Sequence changes in a minibinder against a BRCT domain-containing protein

The target was a BRCT domain-containing protein from Bacillaceae.

Target sequence: MTGKFKSLSLKDETFVFTGKLSFLVRKEAIKEVLLRSGKCNDYVTKKTTYVVAGLEDFQNFIKGTKSTKLKKAEKYITNGVKLKIINEQEFLELLEM

Starting minibinder, 63 residues: SKTKELAKVFSALFKEFKKAEKAGDRRLARILARILNPIKAELTQMIIADKIREKKGLPPANQ

Modelled complex:
């Protein structure tokens, strides 16, 4: 009972992953997005709708060190781009996992 | 600020998370990750709100 009934469509959603995830391997996370008609990119752009941040990359971000993707996402959001930074738990909720 | 205080809590728990991972204590690491994720979500919203207020020349929110 997991296939077609497991989740909402992610059509028109574009995901960027940054940092190591705690529950999913990056490759598996990308697969789950693609199965739901979503897109994945390596770079944050104005068309990105979600940036999924691992805990370590987020720690670096709050310390003001080495987190280029999160800094770019923050800049876009503060400039009015409709982009959300989410954690892995929120991502799993979007997948209904 | 409230944002700085929550960031300190996150960082302290993150250090414990990394210690658990390094020690191979997968159960503790999973517990800490589940505690850290909601804190991250709240802190993210607070950081963004503070940055938006800064751009408008307003002081940080007290959230």
């Amino acid at each position: 009972m997991t296939g077609k009934f497991k989740s909402l469509s992610l059509k028109d959603e574009t995901f960027v992953f940054t940092g190591k995830l705690s529950f999913l391997v990056r490759k598996e996370a990308i697969k789950e997005v693609l199965l739901r008609s979503g897109k994945c990119n390596d770079y944050v752009t104005k068309k990105t709708t979600y940036v999924v941040a691992g805990l370590e990359d987020f720690q670096n971000f709050i310390k003001g060190t080495k987190s280029t993707k999160l800094k770019k996402a923050e800049k876009y959001i503060t400039n009015g781009v409709k982009l959300k930074i989410i954690n892995e738990q929120e991502f799993l909720e979007l997948l209904e996992m | 600020s409230k944002t700085k205080e929550l960031a300190k809590v996150f960082s302290a728990l993150f250090k414990e998370f990394k210690k658990a991972e390094k020690a191979g204590d997968r159960r503790l690491a999973r517990i800490l990750a589940r505690i850290l994720n909601p804190i991250k979500a709240e802190l993210t919203q607070m950081i963004i709100a503070d940055k938006i207020r800064e751009k408008k020349g307003l002081p940080p929110a007290n959230q």

Every structure here was a prediction, and every statement about binding was inferred from those predictions, with nothing measured.

Round 1. R34M/N37D/Q45E was predicted to strengthen binding, and it became the baseline. Binder Asp37 lay against target Asn87 and made a backbone hydrogen bond with it, just as Asn37 had. Binder positions 34 and 45 had no lasting contact with the target before or after. All three changes made the binder's second helix less positive, but the contacts did not explain the gain.

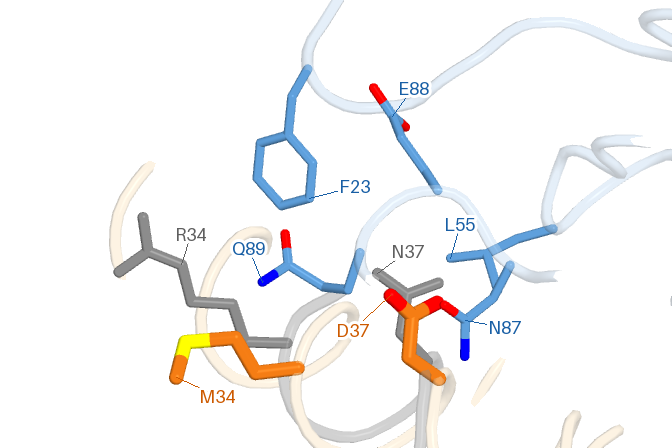
N37D and R34M near target Phe23, Leu55, Asn87, Glu88 and Gln89, with old side chains gray, new ones orange and target residues blue. In every panel, a dashed line is a polar contact in that particular model; only those that persist from model to model count as bonds in the text.

Round 2. F14I/K55V was far inferior to the baseline by the score. Binder Phe14, on the first helix, had rested against target Leu55, Glu56 and Gln59, while binder Lys55, on the second, had hydrogen-bonded to target Asn79. The model could no longer place the binder reliably. Isoleucine offers less surface than an aromatic ring and valine has no polar tip, so either change could have contributed.

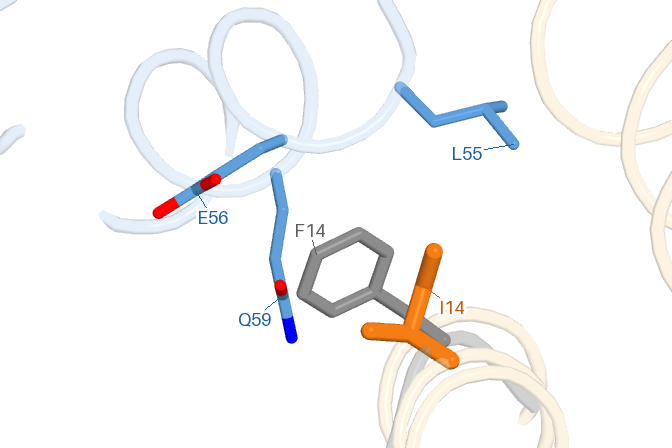
F14I beside target Leu55, Glu56 and Gln59.

Round 3. F10Y/S11N/L36F left the design much less likely to bind, by the model. In the baseline, binder Phe10 met target Leu55, Phe58, Gln59 and Ile62, binder Ser11 hydrogen-bonded to that same Gln59, and binder Leu36 leaned on target Leu55. No dependable arrangement emerged for the variant. All three replacements were larger and may have crowded this largely nonpolar patch.

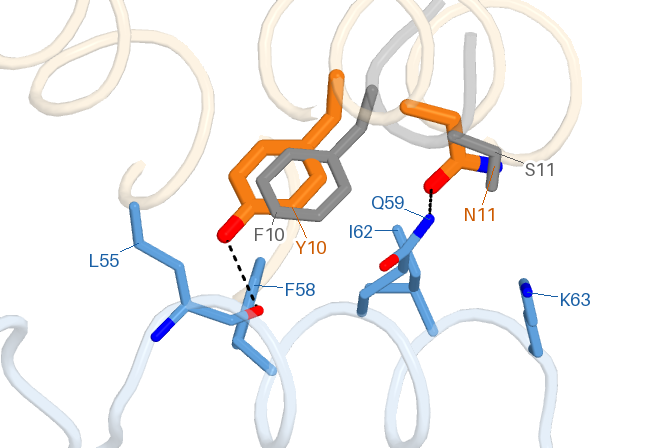
F10Y and S11N with target Leu55, Phe58, Gln59, Ile62 and Lys63.

Round 4. F10Y/F14Y/L36K was predicted to destabilize the complex severely. All three original binder residues had touched target Leu55, and with them replaced the binder's position became uncertain. Two hydroxyls and a charged amine were being introduced around a hydrophobic side chain. Such groups are costly to bury without polar partners, which was a plausible reason for the loss.

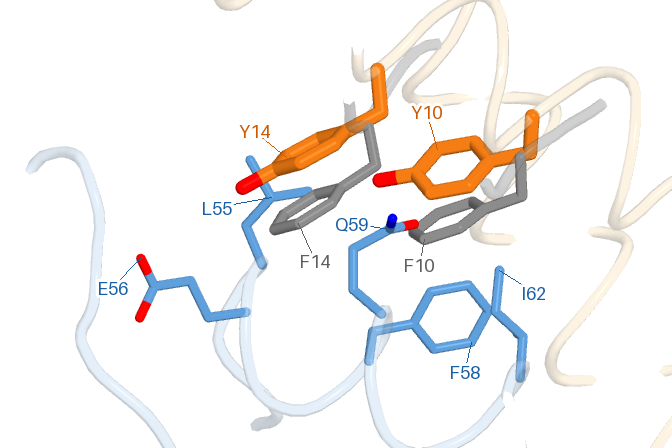
F10Y and F14Y with target Leu55, Glu56, Phe58, Gln59 and Ile62.

Round 5. With F14L/P38N, binding was predicted to weaken greatly. Binder Leu14 still reached target Leu55 and Gln59, but no longer Glu56. Binder Pro38 had only grazed target Asn87, and Asn38 found no regular partner. Elsewhere, binder Ile47 gained contact with target Ile62, while binder Lys40 lost its hydrogen bond to the backbone of target Ala53. The smaller side chain at 14, or the removal of a proline that shaped the helix, may have shifted the fit.

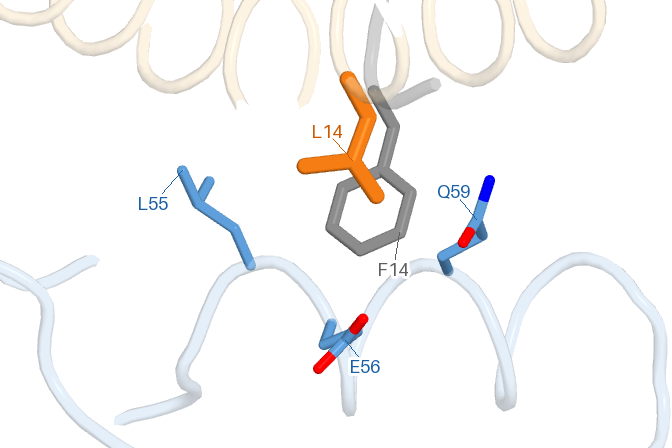
F14L beside target Leu55, Glu56 and Gln59.

Round 6. F10V/S11K/K51L produced a design far inferior by the score, and the model could not settle on a complex. Valine could hardly span the four target residues that binder Phe10 had covered, and lysine was a long, charged substitute for binder Ser11 beside target Gln59. Binder Lys51 had lain along target Glu74 and Thr78, so leucine also removed a positive charge next to an acid. These effects could not be separated.

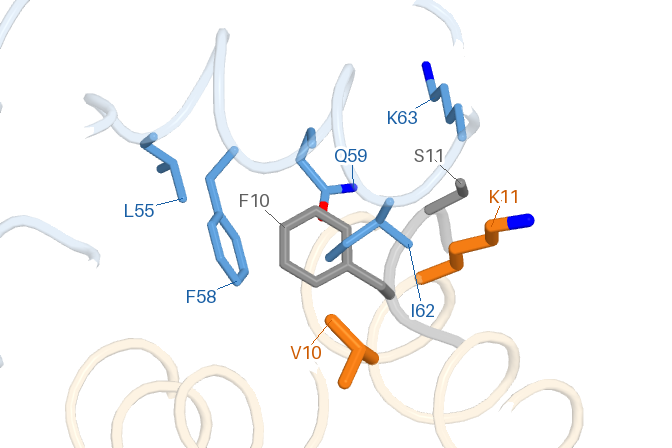
F10V and S11K with target Leu55, Phe58, Gln59, Ile62 and Lys63.

Round 7. K40R/L43F was predicted to weaken binding sharply. Binder Lys40 had fitted among target Ala53, Phe58 and Asn87, hydrogen-bonding to the Ala53 backbone, and binder Leu43 had touched target Phe58 and Ile62. The variant gave no trustworthy bound structure. Since charge and hydrophobic character were retained, added bulk around target Phe58 was a reasonable suspect.

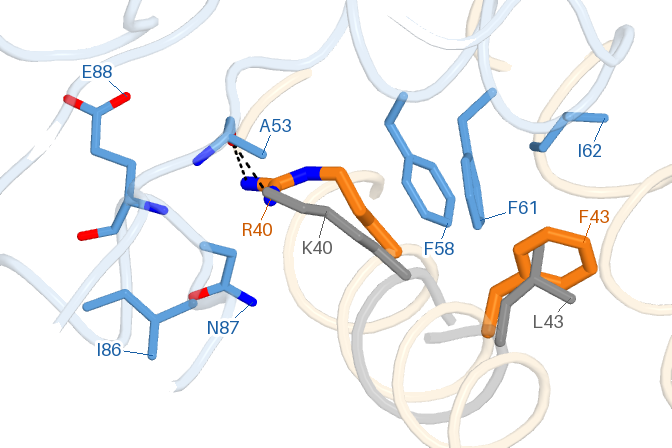
K40R and L43F with target Ala53, Phe58, Phe61, Ile62, Ile86, Asn87 and Glu88.

Round 8. A41Q/I47T made the design far less likely to bind, by the model. Binder Ala41 had just brushed target Asn87, whereas Gln41 reached target Glu90. Binder Ile47 had sat against target Phe61, but Thr47 only skimmed target Glu74. Binder Asp37 picked up target Gln89, and binder Lys51 formed a salt bridge with Glu74 while leaving target Thr78. These new contacts with polar residues apparently did not repay the lost hydrophobic one.

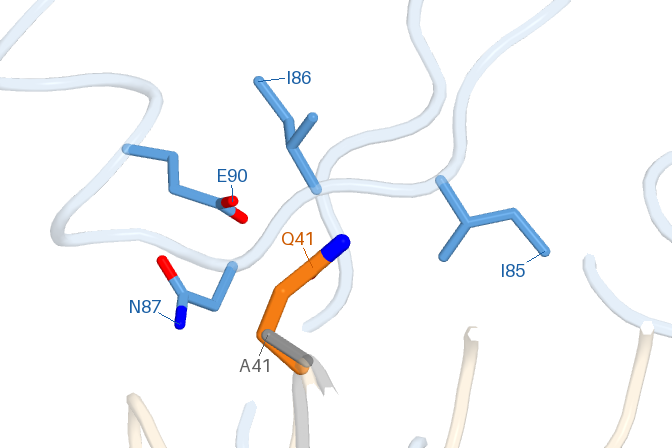
A41Q near target Ile85, Ile86, Asn87 and Glu90.

Round 9. L36G/K51R/K55V was predicted to be strongly destabilizing for the complex, and no reliable docking remained. Glycine removed the binder side chain that had met target Leu55, and it also tends to loosen helices. Arginine put a broader head where binder Lys51 had met target Glu74 and Thr78, and valine could not reproduce the hydrogen bond from binder Lys55 to target Asn79.

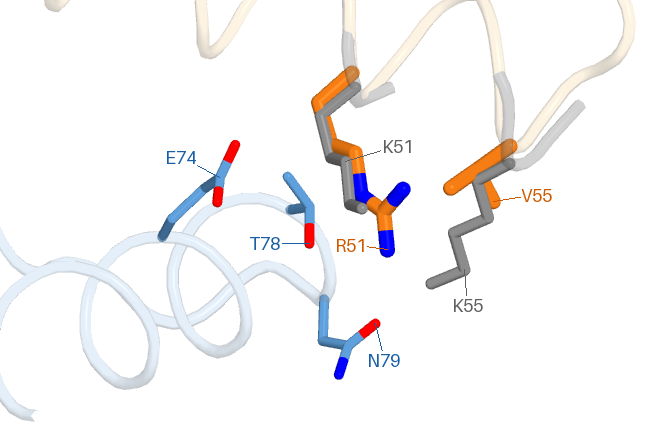
K51R and K55V with target Glu74, Thr78 and Asn79.

Round 10. D37E/I47S/K51R was markedly inferior by the score, with the binder's placement left unresolved. Glutamate lengthened the binder residue that had nestled against target Asn87, and arginine again replaced binder Lys51. Serine, like threonine earlier, put a small polar group where binder Ile47 had met target Phe61. Both results fitted a preference for a hydrophobic residue there, although neither isolated it.

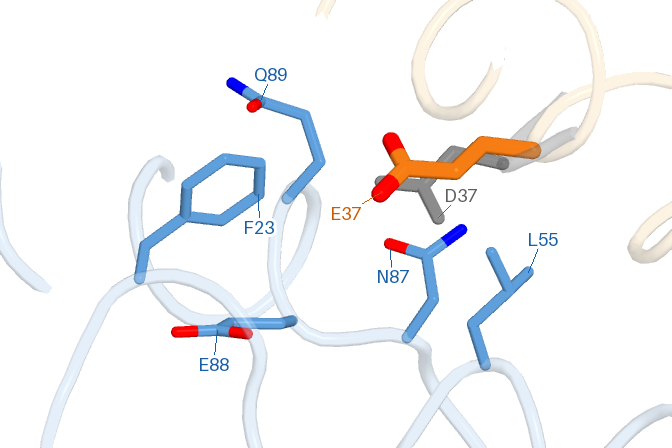
D37E with target Phe23, Leu55, Asn87, Glu88 and Gln89.

Round 11. For F14L/K51R, the prediction was much weaker binding. These conservative-looking changes affected the binder's contacts with target Leu55, Glu56 and Gln59 at one site, and with Glu74 and Thr78 at another. Leu14 had been compatible with a defined complex in round 5, but here the model found none it could trust. That cast some suspicion on binder Arg51, although the accompanying changes differed.

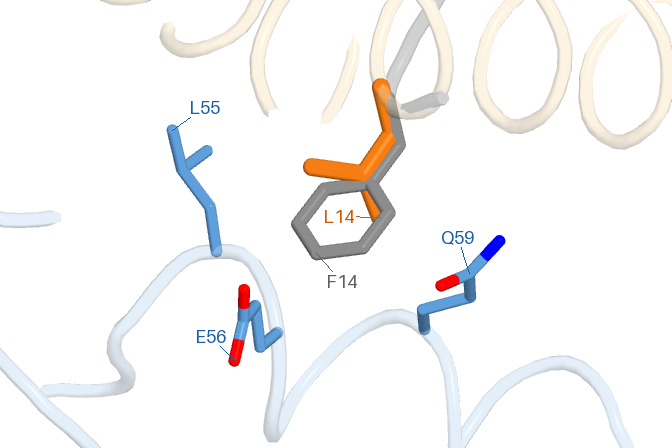
F14L next to target Leu55, Glu56 and Gln59.

Round 12. F14L/F17Y/L36F was predicted to destabilize the complex heavily. Binder Phe14, Phe17 and Leu36 had all gathered around target Leu55. The changes shrank the first, added a hydroxyl to the second and enlarged the third, and no convincing bound arrangement resulted. The set stayed mostly hydrophobic, which suggested that the shape of this cluster mattered too.

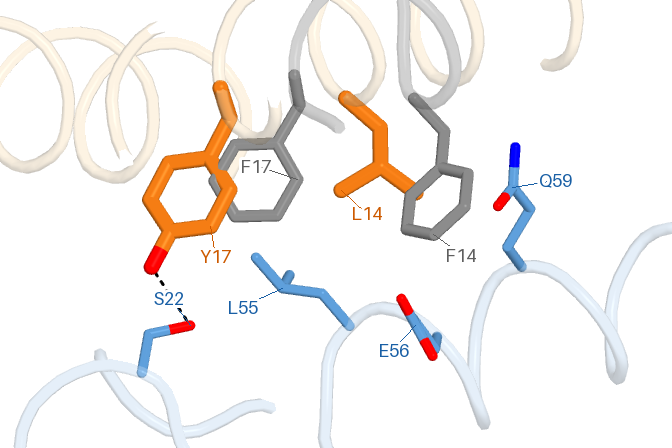
F14L and F17Y with target Ser22, Leu55, Glu56 and Gln59.

Round 13. By the model, F14T/A33I/K55R was much less likely to bind than the baseline. Binder Thr14 kept only target Gln59, giving up Leu55 and Glu56. Binder Ile33 made firm contact with target Phe23, where alanine had merely grazed Phe23 and Leu55, and binder Arg55 preserved the hydrogen bond to target Asn79. Binder Asp37 and Ile47 also gained target Gln89 and Ile62, respectively. Loss of the ring at 14 was the most evident cost.

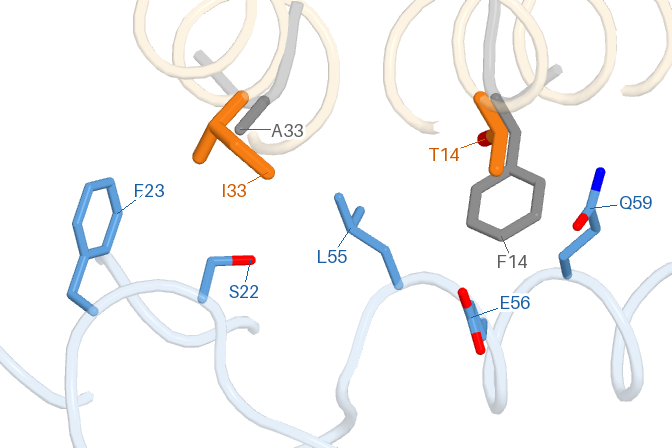
F14T and A33I with target Ser22, Phe23, Leu55, Glu56 and Gln59.

Round 14. F10H/K40H/L43Y was inferior by the score. Binder His10 traded the broad contact of phenylalanine for a hydrogen bond to target Gln59, and binder Ser11 lost its own bond to that residue. Binder His40 left target Ala53 and Asn87, touching Leu55, Phe58 and Ile62 and bonding to Gln59. Binder Tyr43 kept target Ile62 but lost Phe58. Binder Met34 gained target Phe23 and Gln89, and binder Asp37 bonded to Gln89. The rearranged interface seemed to compensate only partly for the missing phenylalanine.

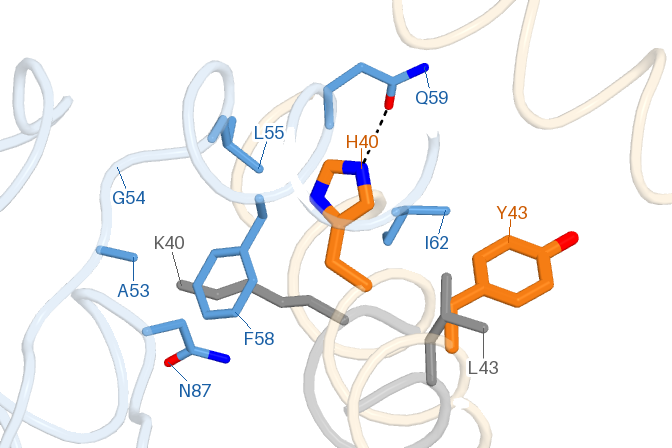
K40H and L43Y with target Ala53, Gly54, Leu55, Phe58, Gln59, Ile62 and Asn87.

Round 15. L36F/L43I brought a large predicted weakening of binding, and the model could not position the binder with any assurance. Binder Leu36 had met target Leu55, and binder Leu43 had met target Phe58 and Ile62. Both replacements were hydrophobic, but phenylalanine is bulkier and isoleucine branches closer to the backbone, so a mismatch of shape was plausible.

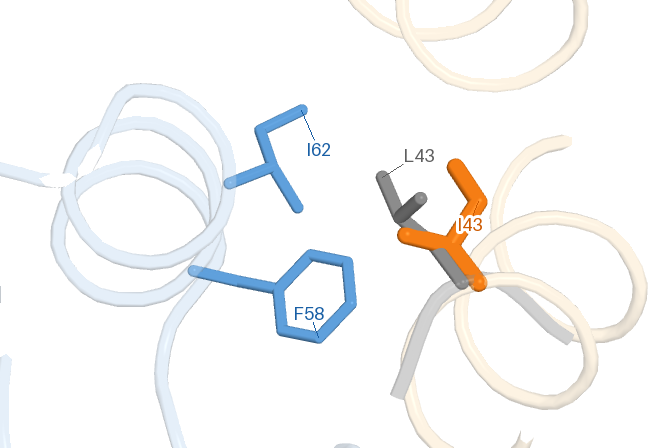
L43I beside target Phe58 and Ile62.

Round 16. F17T/L36I/P38Q was predicted to destabilize the complex substantially. Binder Ile36 maintained contact with target Leu55, but binder Thr17 lost it, and binder Gln38 gave up proline's faint touch on target Asn87. The salt bridge from binder Lys18 to target Glu56 disappeared, as did the packing of binder Lys40 against target Ala53 and binder Lys51 against target Thr78. Such scattered losses suggested a shift in how the helices sat.

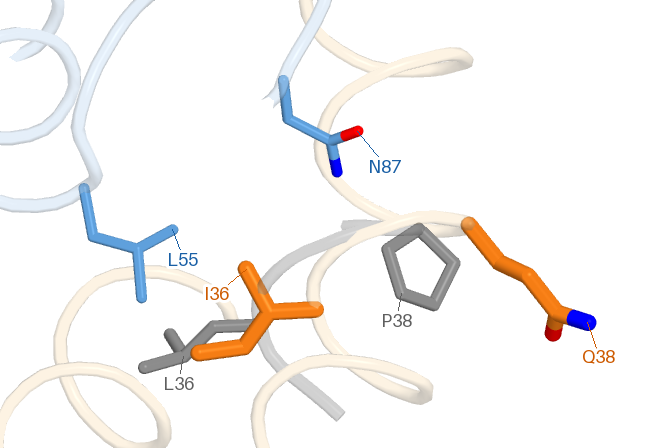
L36I and P38Q with target Leu55 and Asn87.

Round 17. F10M/L36A/A41M came out far less likely to bind, by the model, with no credible placement on the target. Methionine replaced the rigid ring of binder Phe10 with a flexible chain, and alanine shortened binder Leu36, probably thinning the cover over target Leu55 from two directions. Binder Met41 added bulk where alanine had scarcely reached target Asn87. The round 1 design remained the baseline.

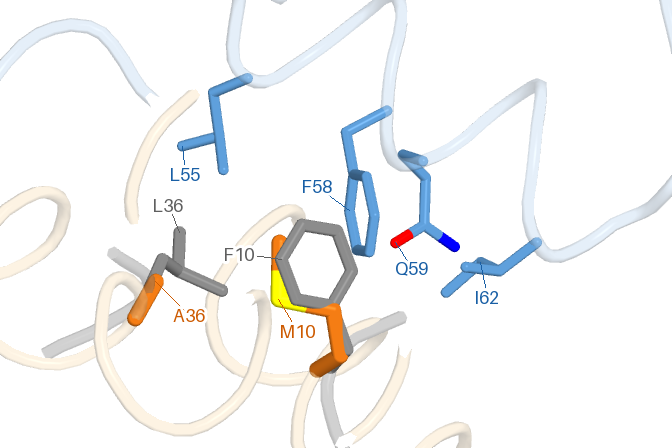
F10M and L36A with target Leu55, Phe58, Gln59 and Ile62.

Round 18. K40Q/K56L was predicted to strengthen binding greatly, and it became the new baseline. Binder Gln40 kept the hydrogen bond to the target Ala53 backbone and the contacts with Phe58 and Asn87, though it no longer packed against Ala53. Binder position 56 stayed clear of the target throughout. Binder Ala33 and Met34 gained target Phe23, binder Asp37 bonded to the backbone of target Gln89, and binder Leu43 lost target Ile62. A neutral amide may have supplied the Ala53 bond without the cost of burying a charge, but leucine, which favors helices, could also have helped.

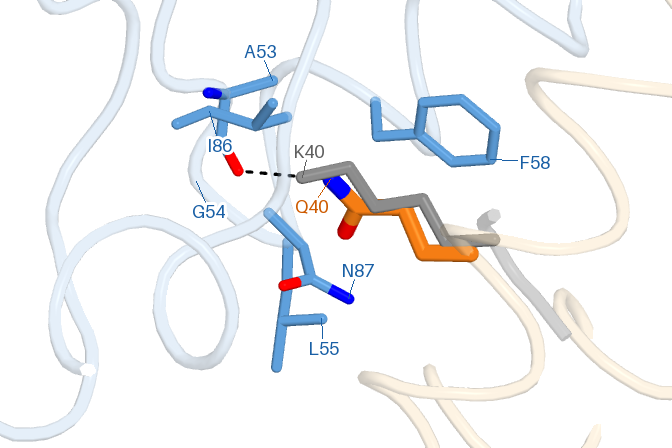
K40Q with target Ala53, Gly54, Leu55, Phe58, Ile86 and Asn87.

The best design overall came from round 18. It carried R34M/N37D/K40Q/Q45E/K56L, was far superior to the start by the score, and had a confidently predicted interface.

Final sequence: SKTKELAKVFSALFKEFKKAEKAGDRRLARILAMILDPIQAELTEMIIADKIREKLGLPPANQ

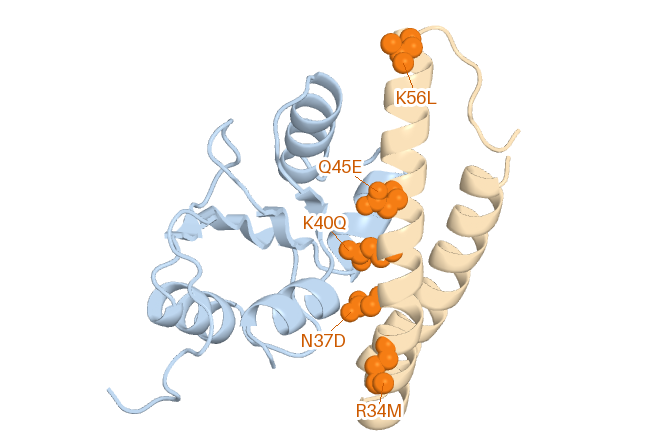
The whole final complex, with the target pale blue, the binder pale orange and side chains that differ from the start as orange spheres.

Taken together, the predictions favored a closely fitted hydrophobic cluster around target Leu55, made of binder Phe10, Phe14, Phe17 and Leu36, with Phe10 extending to target Phe58 and Ile62. At its edge, binder Ser11 hydrogen-bonded to target Gln59, and binder Lys18 formed a salt bridge with target Glu56.

Along the second helix, they favored short, polar binder Asp37 beside target Asn87 and Gln89, and neutral binder Gln40 bonding to the target Ala53 backbone. Binder Arg30, Ala33 and Met34 covered target Phe23. Medium-sized binder side chains continued the interface, with Leu43 on target Phe58, Thr44 on Ile85, Ile47 on Phe61, Ile48 on Glu74 and Ile77, and Ile52 on Thr78. Binder Lys51 lay along target Glu74 and Thr78, and binder Lys55 provided hydrogen bonds to target Asn79 and the Thr78 backbone.

The predictions disfavored designs that replaced the binder's three interface phenylalanines, reshaped Leu36 or Leu43, put a small polar residue at 47, or exchanged Pro38 or Lys51. Because changes always came in groups, these preferences were inferences about individual positions. The favored designs left the hydrophobic cluster intact and carried less positive charge on the second helix.